Student: The target is a DUF2442 domain-containing protein from Pseudomonadota, or possibly one domain of it. What is its site like?

Tutor: It spans loops, strands and helices, mixing hydrophobic side chains, charged groups and exposed backbone. All structures and binding changes here are computed predictions, not measurements.

Student: The target sequence is: MIDVVSVKAVGGFKLHVGFSDGSSGVHDFSSTVARDGEMVRPLKEPAFFARVFVELGALSWPNGFDLDPIALHDRMAAAGELTRTAAE

The starting minibinder, 89 residues long, is: MSLEEMIEKIVKAAEDLAKRKGLKADVQRPDDDDDPSEGDGKANIIPEDSRDALFWVALGDDGSISSVVRSEKDLELLAELLEEVYRAL

Structure prediction before any mutation:
């Protein structure tokens, strides 16, 4: 089980994401916000995108859009974006 | 009842409630083609003049139903939604 435990906006559509396994990194969500659909449409506005928060272990936005934390972790791992905290 | 049938009943109930209350119901359905994928299927109840949801109801892969509500008033709306879902089952 992997949960998101922290998030911080770092400019544009980039977020620093921390996970329950101690890994963290920066991911560019430009491709995510480019998706079609009513739920993602508000996220195309940077001010709304920046209102991200963690809810029930997932990156979430005020309109209810959220991302599967395991899928996000897998994507970031595959892209080489995750590092682990050495301090444990 | 299949998880697909169950989520459609939740969505229908949310859309009906939203219509009666002058609200919107925005629906999320995960799509395997998205990477990363969205979370669980859920219906979000949103005021017409806002992008911020009052609450949502989601159906997990294990058949669990979950929600987050942010005020006592929204809890009353959730109760109405759940009653409609219950009647549809």

Each design alters the parent sequence, the best so far, and is dropped unless it improves on it. What do V27A and Q28Y do?

Tutor: Both lie in the binder's first strand. Val27 grazes target Met39, while Gln28 rests against it and hydrogen-bonds to target Asp66. The pair is predicted to weaken binding greatly. No reliable pose emerges, so contacts cannot explain the result, though tyrosine may be too bulky here.

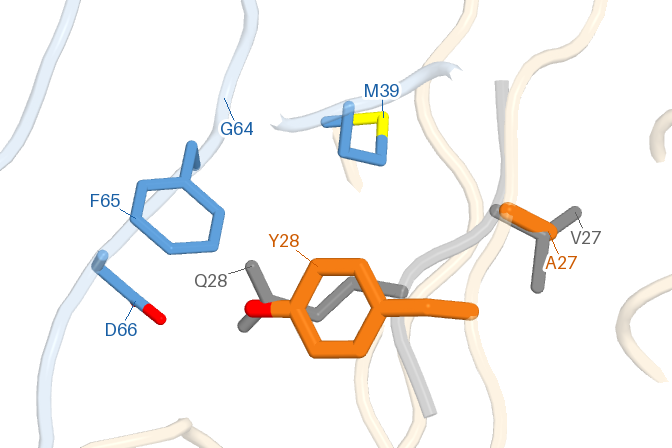
V27A and Q28Y, with old side chains in gray, new ones in orange, and target Met39, Gly64, Phe65 and Asp66 in blue. Each close-up shows one of several predicted models, with close polar atoms joined by dashes; the text counts only contacts that most of the models share.

Student: What about D35N and P36A?

Tutor: In a binder loop, Asp35 forms a salt bridge with target Arg75, and Pro36 nestles against target Leu67, Ala71 and Leu72. Predicted binding weakens. Asn35 makes a backbone hydrogen bond with target Asp68, but the salt bridge is gone and Ala36 only brushes target Asp66. Losing either the charge or proline's rigid, nonpolar ring could be responsible.

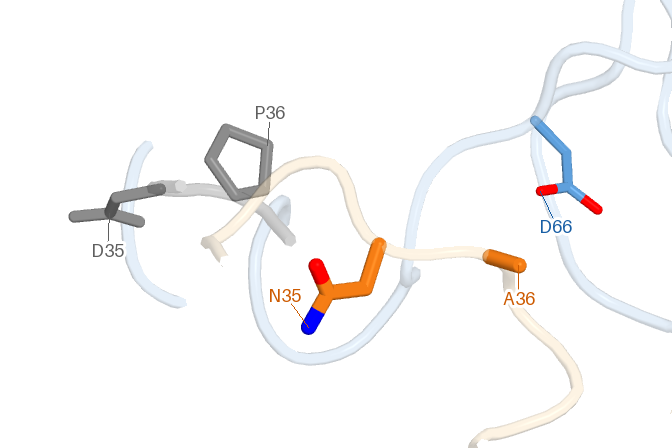
D35N and P36A near target Asp66, with the old binder laid onto the new pose.

Student: And P36D with E38A?

Tutor: Along with Pro36, this replaces the same loop's Glu38, which pairs with target Arg35 and touches target Phe65. The design is predicted to weaken binding. Asp36 bonds to the backbone of target Asp68 but loses proline's hydrophobic contacts, and Ala38 hardly reaches the target. Binder Ser37 and Gly39 also lose backbone bonds, suggesting that the loop sits less well.

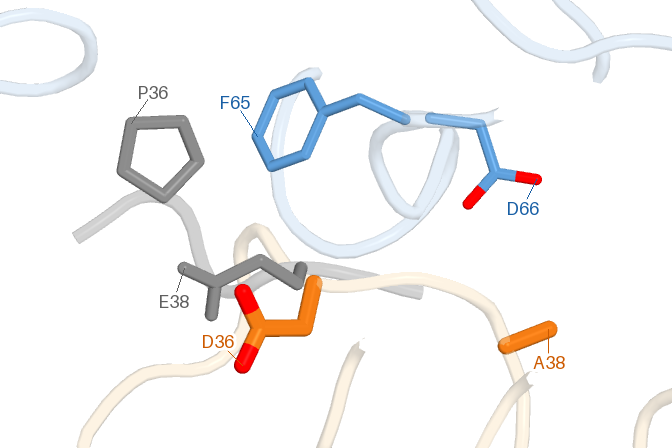
P36D and E38A near target Phe65 and Asp66, with the old binder laid onto the new pose.

Student: How do D26V and D34F fare?

Tutor: Binder Asp26, in the first strand, skims target Met39, and Asp34, in the loop, forms a salt bridge with target Arg35. Together the changes are predicted to strengthen binding, and both enter the parent sequence. The pose shifts: Val26 meets target Glu38 and Met39, while Phe34 lies against target Thr32, Leu67, Leu72 and Arg75. Burying nonpolar surface probably outweighs the lost salt bridges, though neither change can be credited alone.

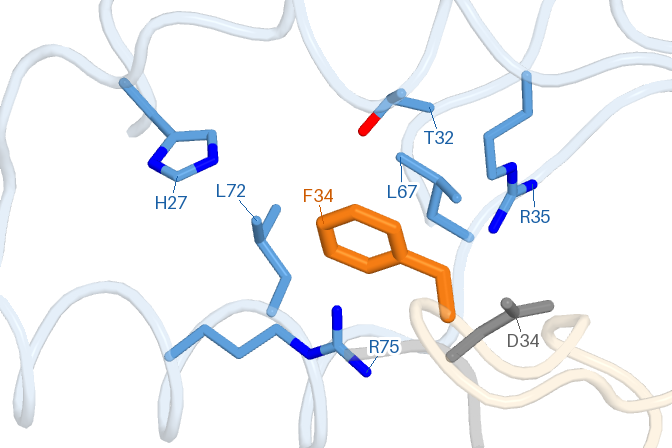
D34F among target Thr32, Arg35, Leu67, Leu72 and Arg75, with the old binder laid onto the new pose.

Student: What happens with R51N?

Tutor: The binder's Arg51, in another loop, touches target Pro42 and Phe48 and pairs with target Glu45, while lying near the target's own Arg51. Binding is predicted to strengthen, so Asn51 is kept. It still touches Pro42 and Phe48 and adds a backbone hydrogen bond with target Asn63. That bond, and relief from repulsion between the arginines, may more than repay the lost salt bridge.

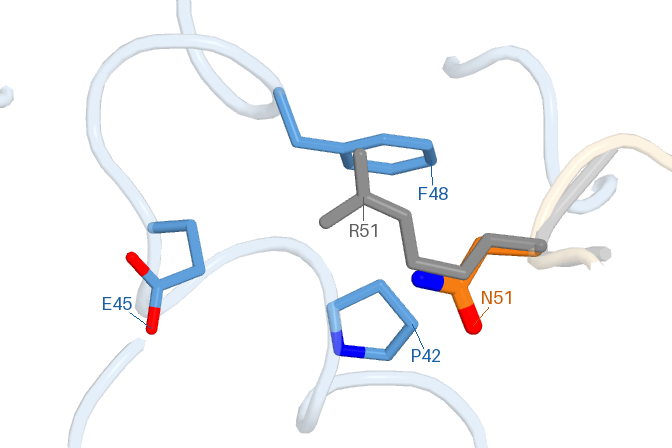
R51N beside target Pro42, Glu45 and Phe48.

Student: What about N44I and D52E?

Tutor: Binder Asn44, in the second strand, sits against target Gly64, and loop residue Asp52 forms a salt bridge with target Arg51. The prediction is much weaker binding. Glu52 keeps the bridge and Ile44 touches target Met39 as well as Gly64, but binder Gln28, Lys42 and Ile46 lose contacts. Branched isoleucine may crowd its neighbors, or the longer acid may alter the spacing.

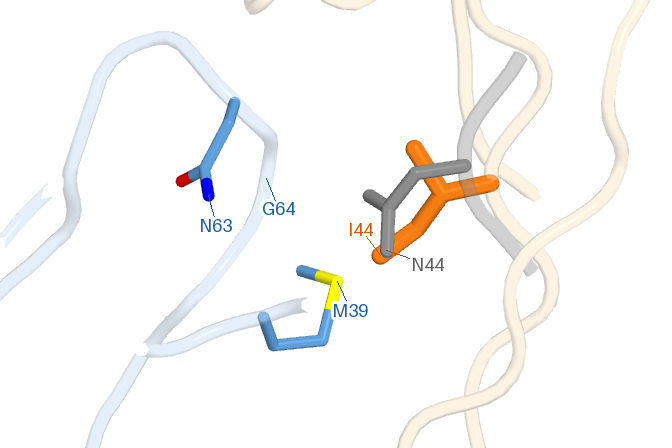
N44I beside target Met39, Asn63 and Gly64.

Student: And Q28N?

Tutor: Binder Gln28 now touches target Met39 and Phe65 and hydrogen-bonds to the backbone of target Asp66. Shortening it is predicted to weaken binding. Asn28 retains Met39, loses Phe65 and bonds to the backbone of target Gly64 instead, while binder Phe34 loses some contacts. The amide seems to need glutamine's reach.

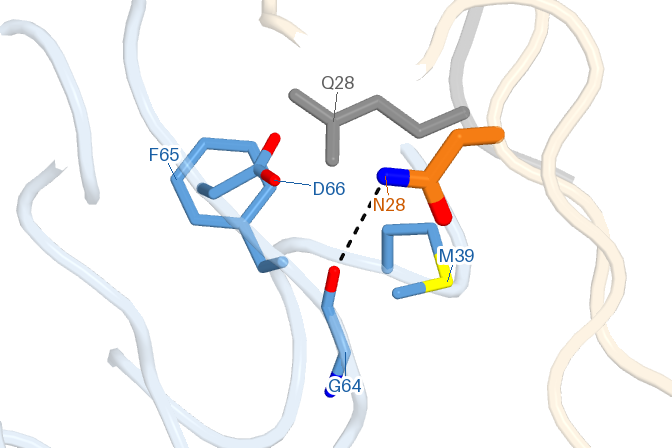
Q28N with target Met39, Gly64, Phe65 and Asp66.

Student: What do Q28E and S37H do?

Tutor: Binder Gln28 and loop residue Ser37 both hydrogen-bond to target Asp66. Replacing them is predicted to weaken binding sharply. Glu28 still touches target Met39 and Phe65, but puts a negative charge beside Asp66 and cannot donate glutamine's hydrogen bond. His37 loses serine's bonds and just grazes target Asp68. Either change could contribute.

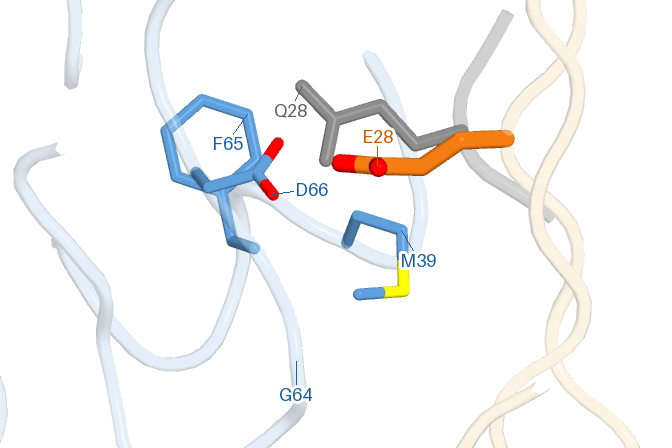
Q28E with target Met39, Gly64, Phe65 and Asp66.

Student: How about N44H with N51E?

Tutor: Binder Asn44 contacts target Gly64, while binder Asn51 meets target Pro42, Phe48 and Asn63. Modelled binding weakens greatly. There is no trustworthy pose from which to read contacts, so the cause stays open.

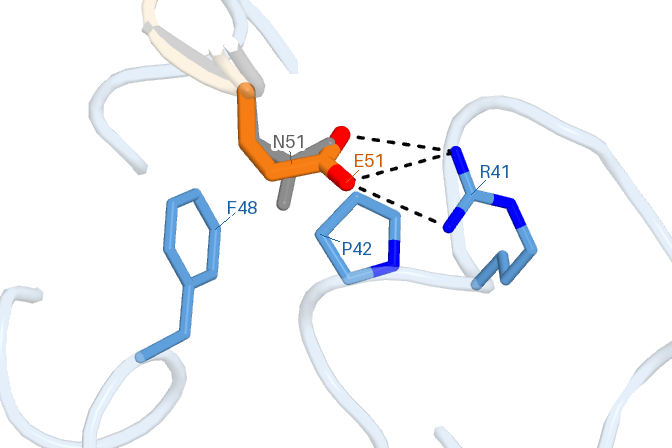
N51E near target Arg41, Pro42 and Phe48.

Student: What does D52F do?

Tutor: It replaces the binder aspartate paired with target Arg51, and is predicted to weaken binding substantially. Phe52 lies against target Phe48, Arg51 and Pro62, but the salt bridge disappears and binder Arg70 loses touch with target Phe53. Nonpolar contact apparently cannot stand in for the charge pair here.

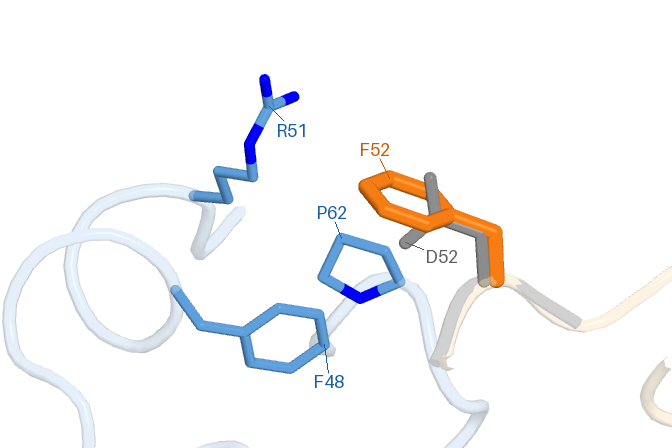
D52F with target Phe48, Arg51 and Pro62.

Student: And F34Y with N44H?

Tutor: Binder Phe34 touches target Thr32, Leu67, Leu72 and Arg75, and binder Asn44 rests on target Gly64. A large weakening of binding is predicted. Tyr34 moves to target Arg35, Val40 and Phe65. His44 touches target Met39 and bonds to the Gly64 backbone, yet binder Gln28, Lys42 and Ile46 lose the same contacts as in the Ile44 design. That repetition suggests crowding at position 44, although neither design isolates it.

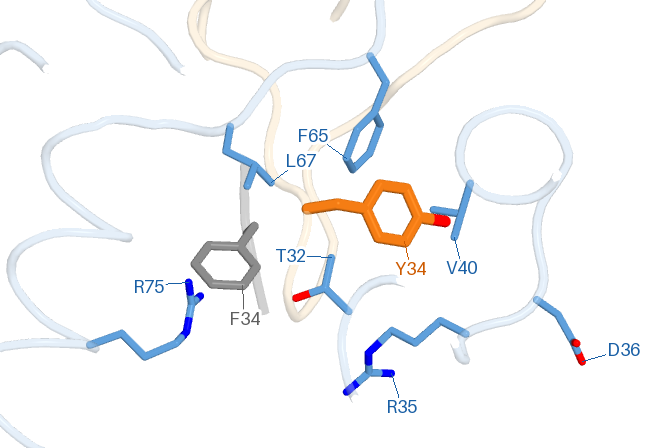
F34Y among target Thr32, Arg35, Val40, Phe65, Leu67 and Arg75.

Student: What if Q28E comes with D33N?

Tutor: Binder Gln28 bonds to the backbone of target Asp66, while loop residue Asp33 touches target Arg35 and forms a salt bridge with target Arg75. This design is predicted to weaken binding greatly. Glu28 again sits near Asp66, binder Ser37 loses its bonds to that residue, and Asn33 has only a backbone bond to Arg35. Repulsion between acids fits both Glu28 designs, though the lost salt bridge may matter too.

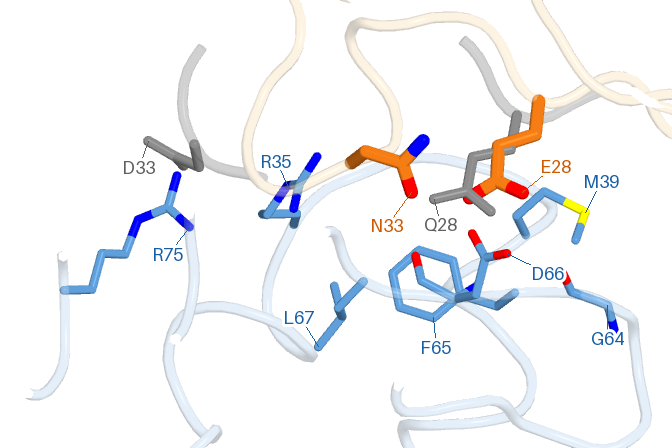
Q28E and D33N with target Arg35, Met39, Phe65, Asp66 and Arg75.

Student: What about L17F and E38P?

Tutor: Neither Leu17, in the binder's first helix, nor Glu38, in its loop, has a persistent target contact in this parent sequence. The pair is predicted to strengthen binding, and both carry forward. Pro38 settles against target Asp66, Leu67 and Asp68, while binder Phe34 leaves Leu67, gaining target Ser31 and Arg35 and a backbone bond to target Arg75. Proline may stiffen the loop and removes a negative charge near target acids. Phe17 makes no lasting contact, but an effect through the binder's fold remains possible.

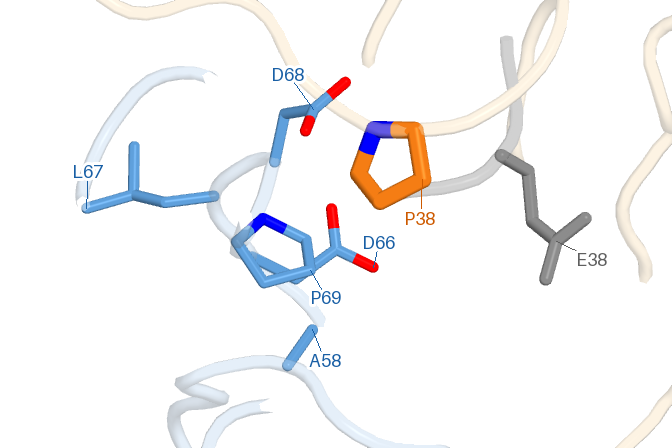
E38P beside target Asp66, Leu67, Asp68 and Pro69.

Student: How does W56V fare?

Tutor: Trp56, in the binder's third strand, hydrogen-bonds to target Glu55 and leans on target Leu56. Predicted binding becomes far weaker. Val56 keeps no regular contact with the target, probably because it has neither the reach of tryptophan's ring nor its hydrogen-bond donor.

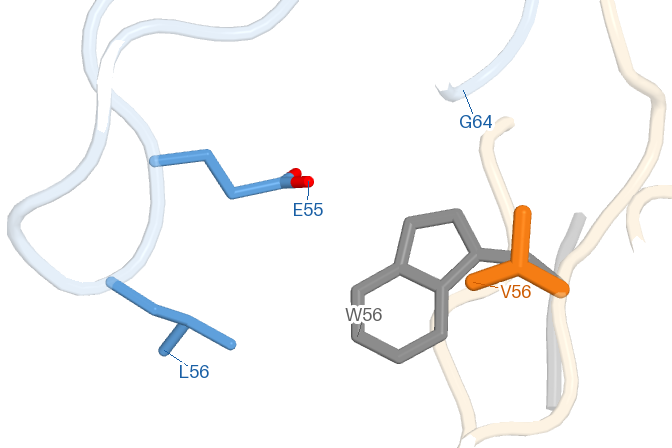
W56V with target Glu55, Leu56 and Gly64.

Student: And D52E alone?

Tutor: This lengthens the binder acid paired with target Arg51, and it is predicted to weaken binding. Glu52 keeps the salt bridge, and binder Phe34 loses its backbone bond to target Arg75. The local contacts do not explain the result, though aspartate may offer better geometry. The larger loss alongside N44I hints that isoleucine adds a cost, but the parent sequences differ.

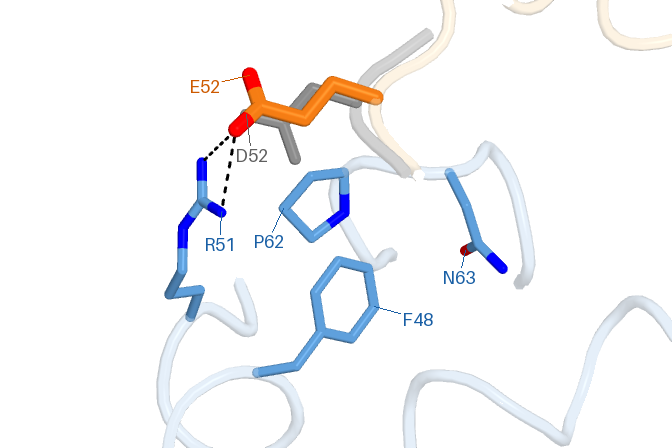
D52E with target Phe48, Arg51, Pro62 and Asn63.

Student: What do D52L and R70V do?

Tutor: Binder Asp52 pairs with target Arg51, and binder Arg70, also in a loop, pairs with target Glu55 and touches target Phe53. The changes are predicted to weaken binding severely. No dependable pose results. Neither new side chain can form a salt bridge, a plausible cause, but their effects cannot be separated.

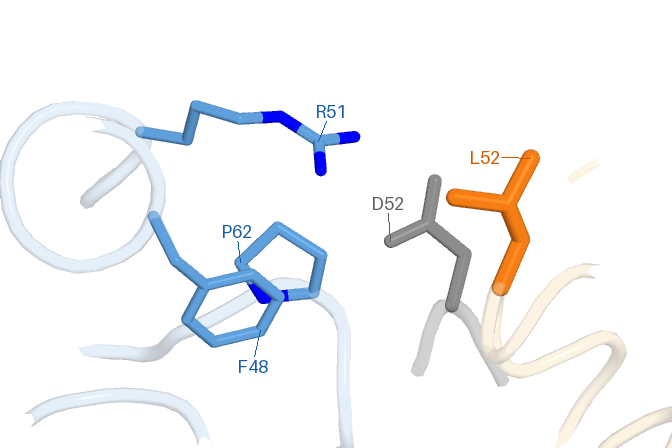
D52L near target Phe48, Arg51 and Pro62, with the variant laid onto the earlier design's pose.

Student: Which design is best overall?

Tutor: The one carrying L17F, D26V, D34F, E38P and R51N. It is predicted to bind far more strongly than the start, with a confidently modelled interface.

Its sequence is: MSLEEMIEKIVKAAEDFAKRKGLKAVVQRPDDDFDPSPGDGKANIIPEDSNDALFWVALGDDGSISSVVRSEKDLELLAELLEEVYRAL

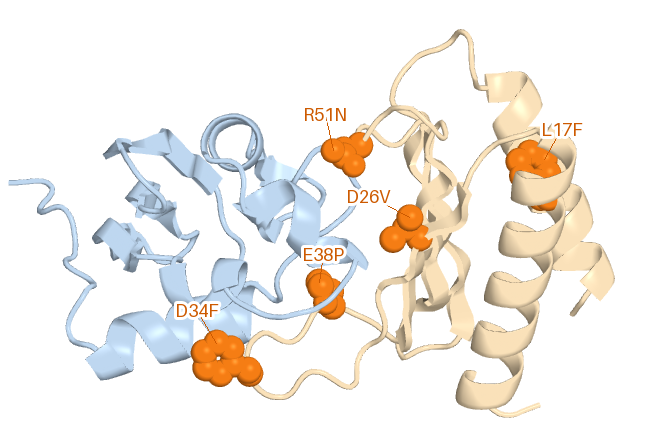
The whole final complex, with the target pale blue, the binder pale orange, and side chains that differ from the start as orange spheres.

Student: So what does this target want from a binder?

Tutor: The predictions favor a close fit along the target loop from Pro62 to Asp68, with hydrogen bonds to its backbone from binder Gln28, Pro36, Lys42, Asn51 and Ala53. Single changes give the clearest preferences on the binder: glutamine's longer amide at 28, neutral asparagine over arginine at 51, a short acid at 52 facing target Arg51, and tryptophan's large ring at 56 against target Glu55 and Leu56.

Paired changes, with less certainty about each position, favor nonpolar Val26 and Phe34, prolines at 36 and 38, compact Asn44, loop acids facing target Arg35 and Arg75, and binder Arg70 opposite target Glu55. The predictions argue against an acid at binder position 28, near target Asp66, against bulkier residues at 44, and against trading the salt bridge at 52 for hydrophobic contact.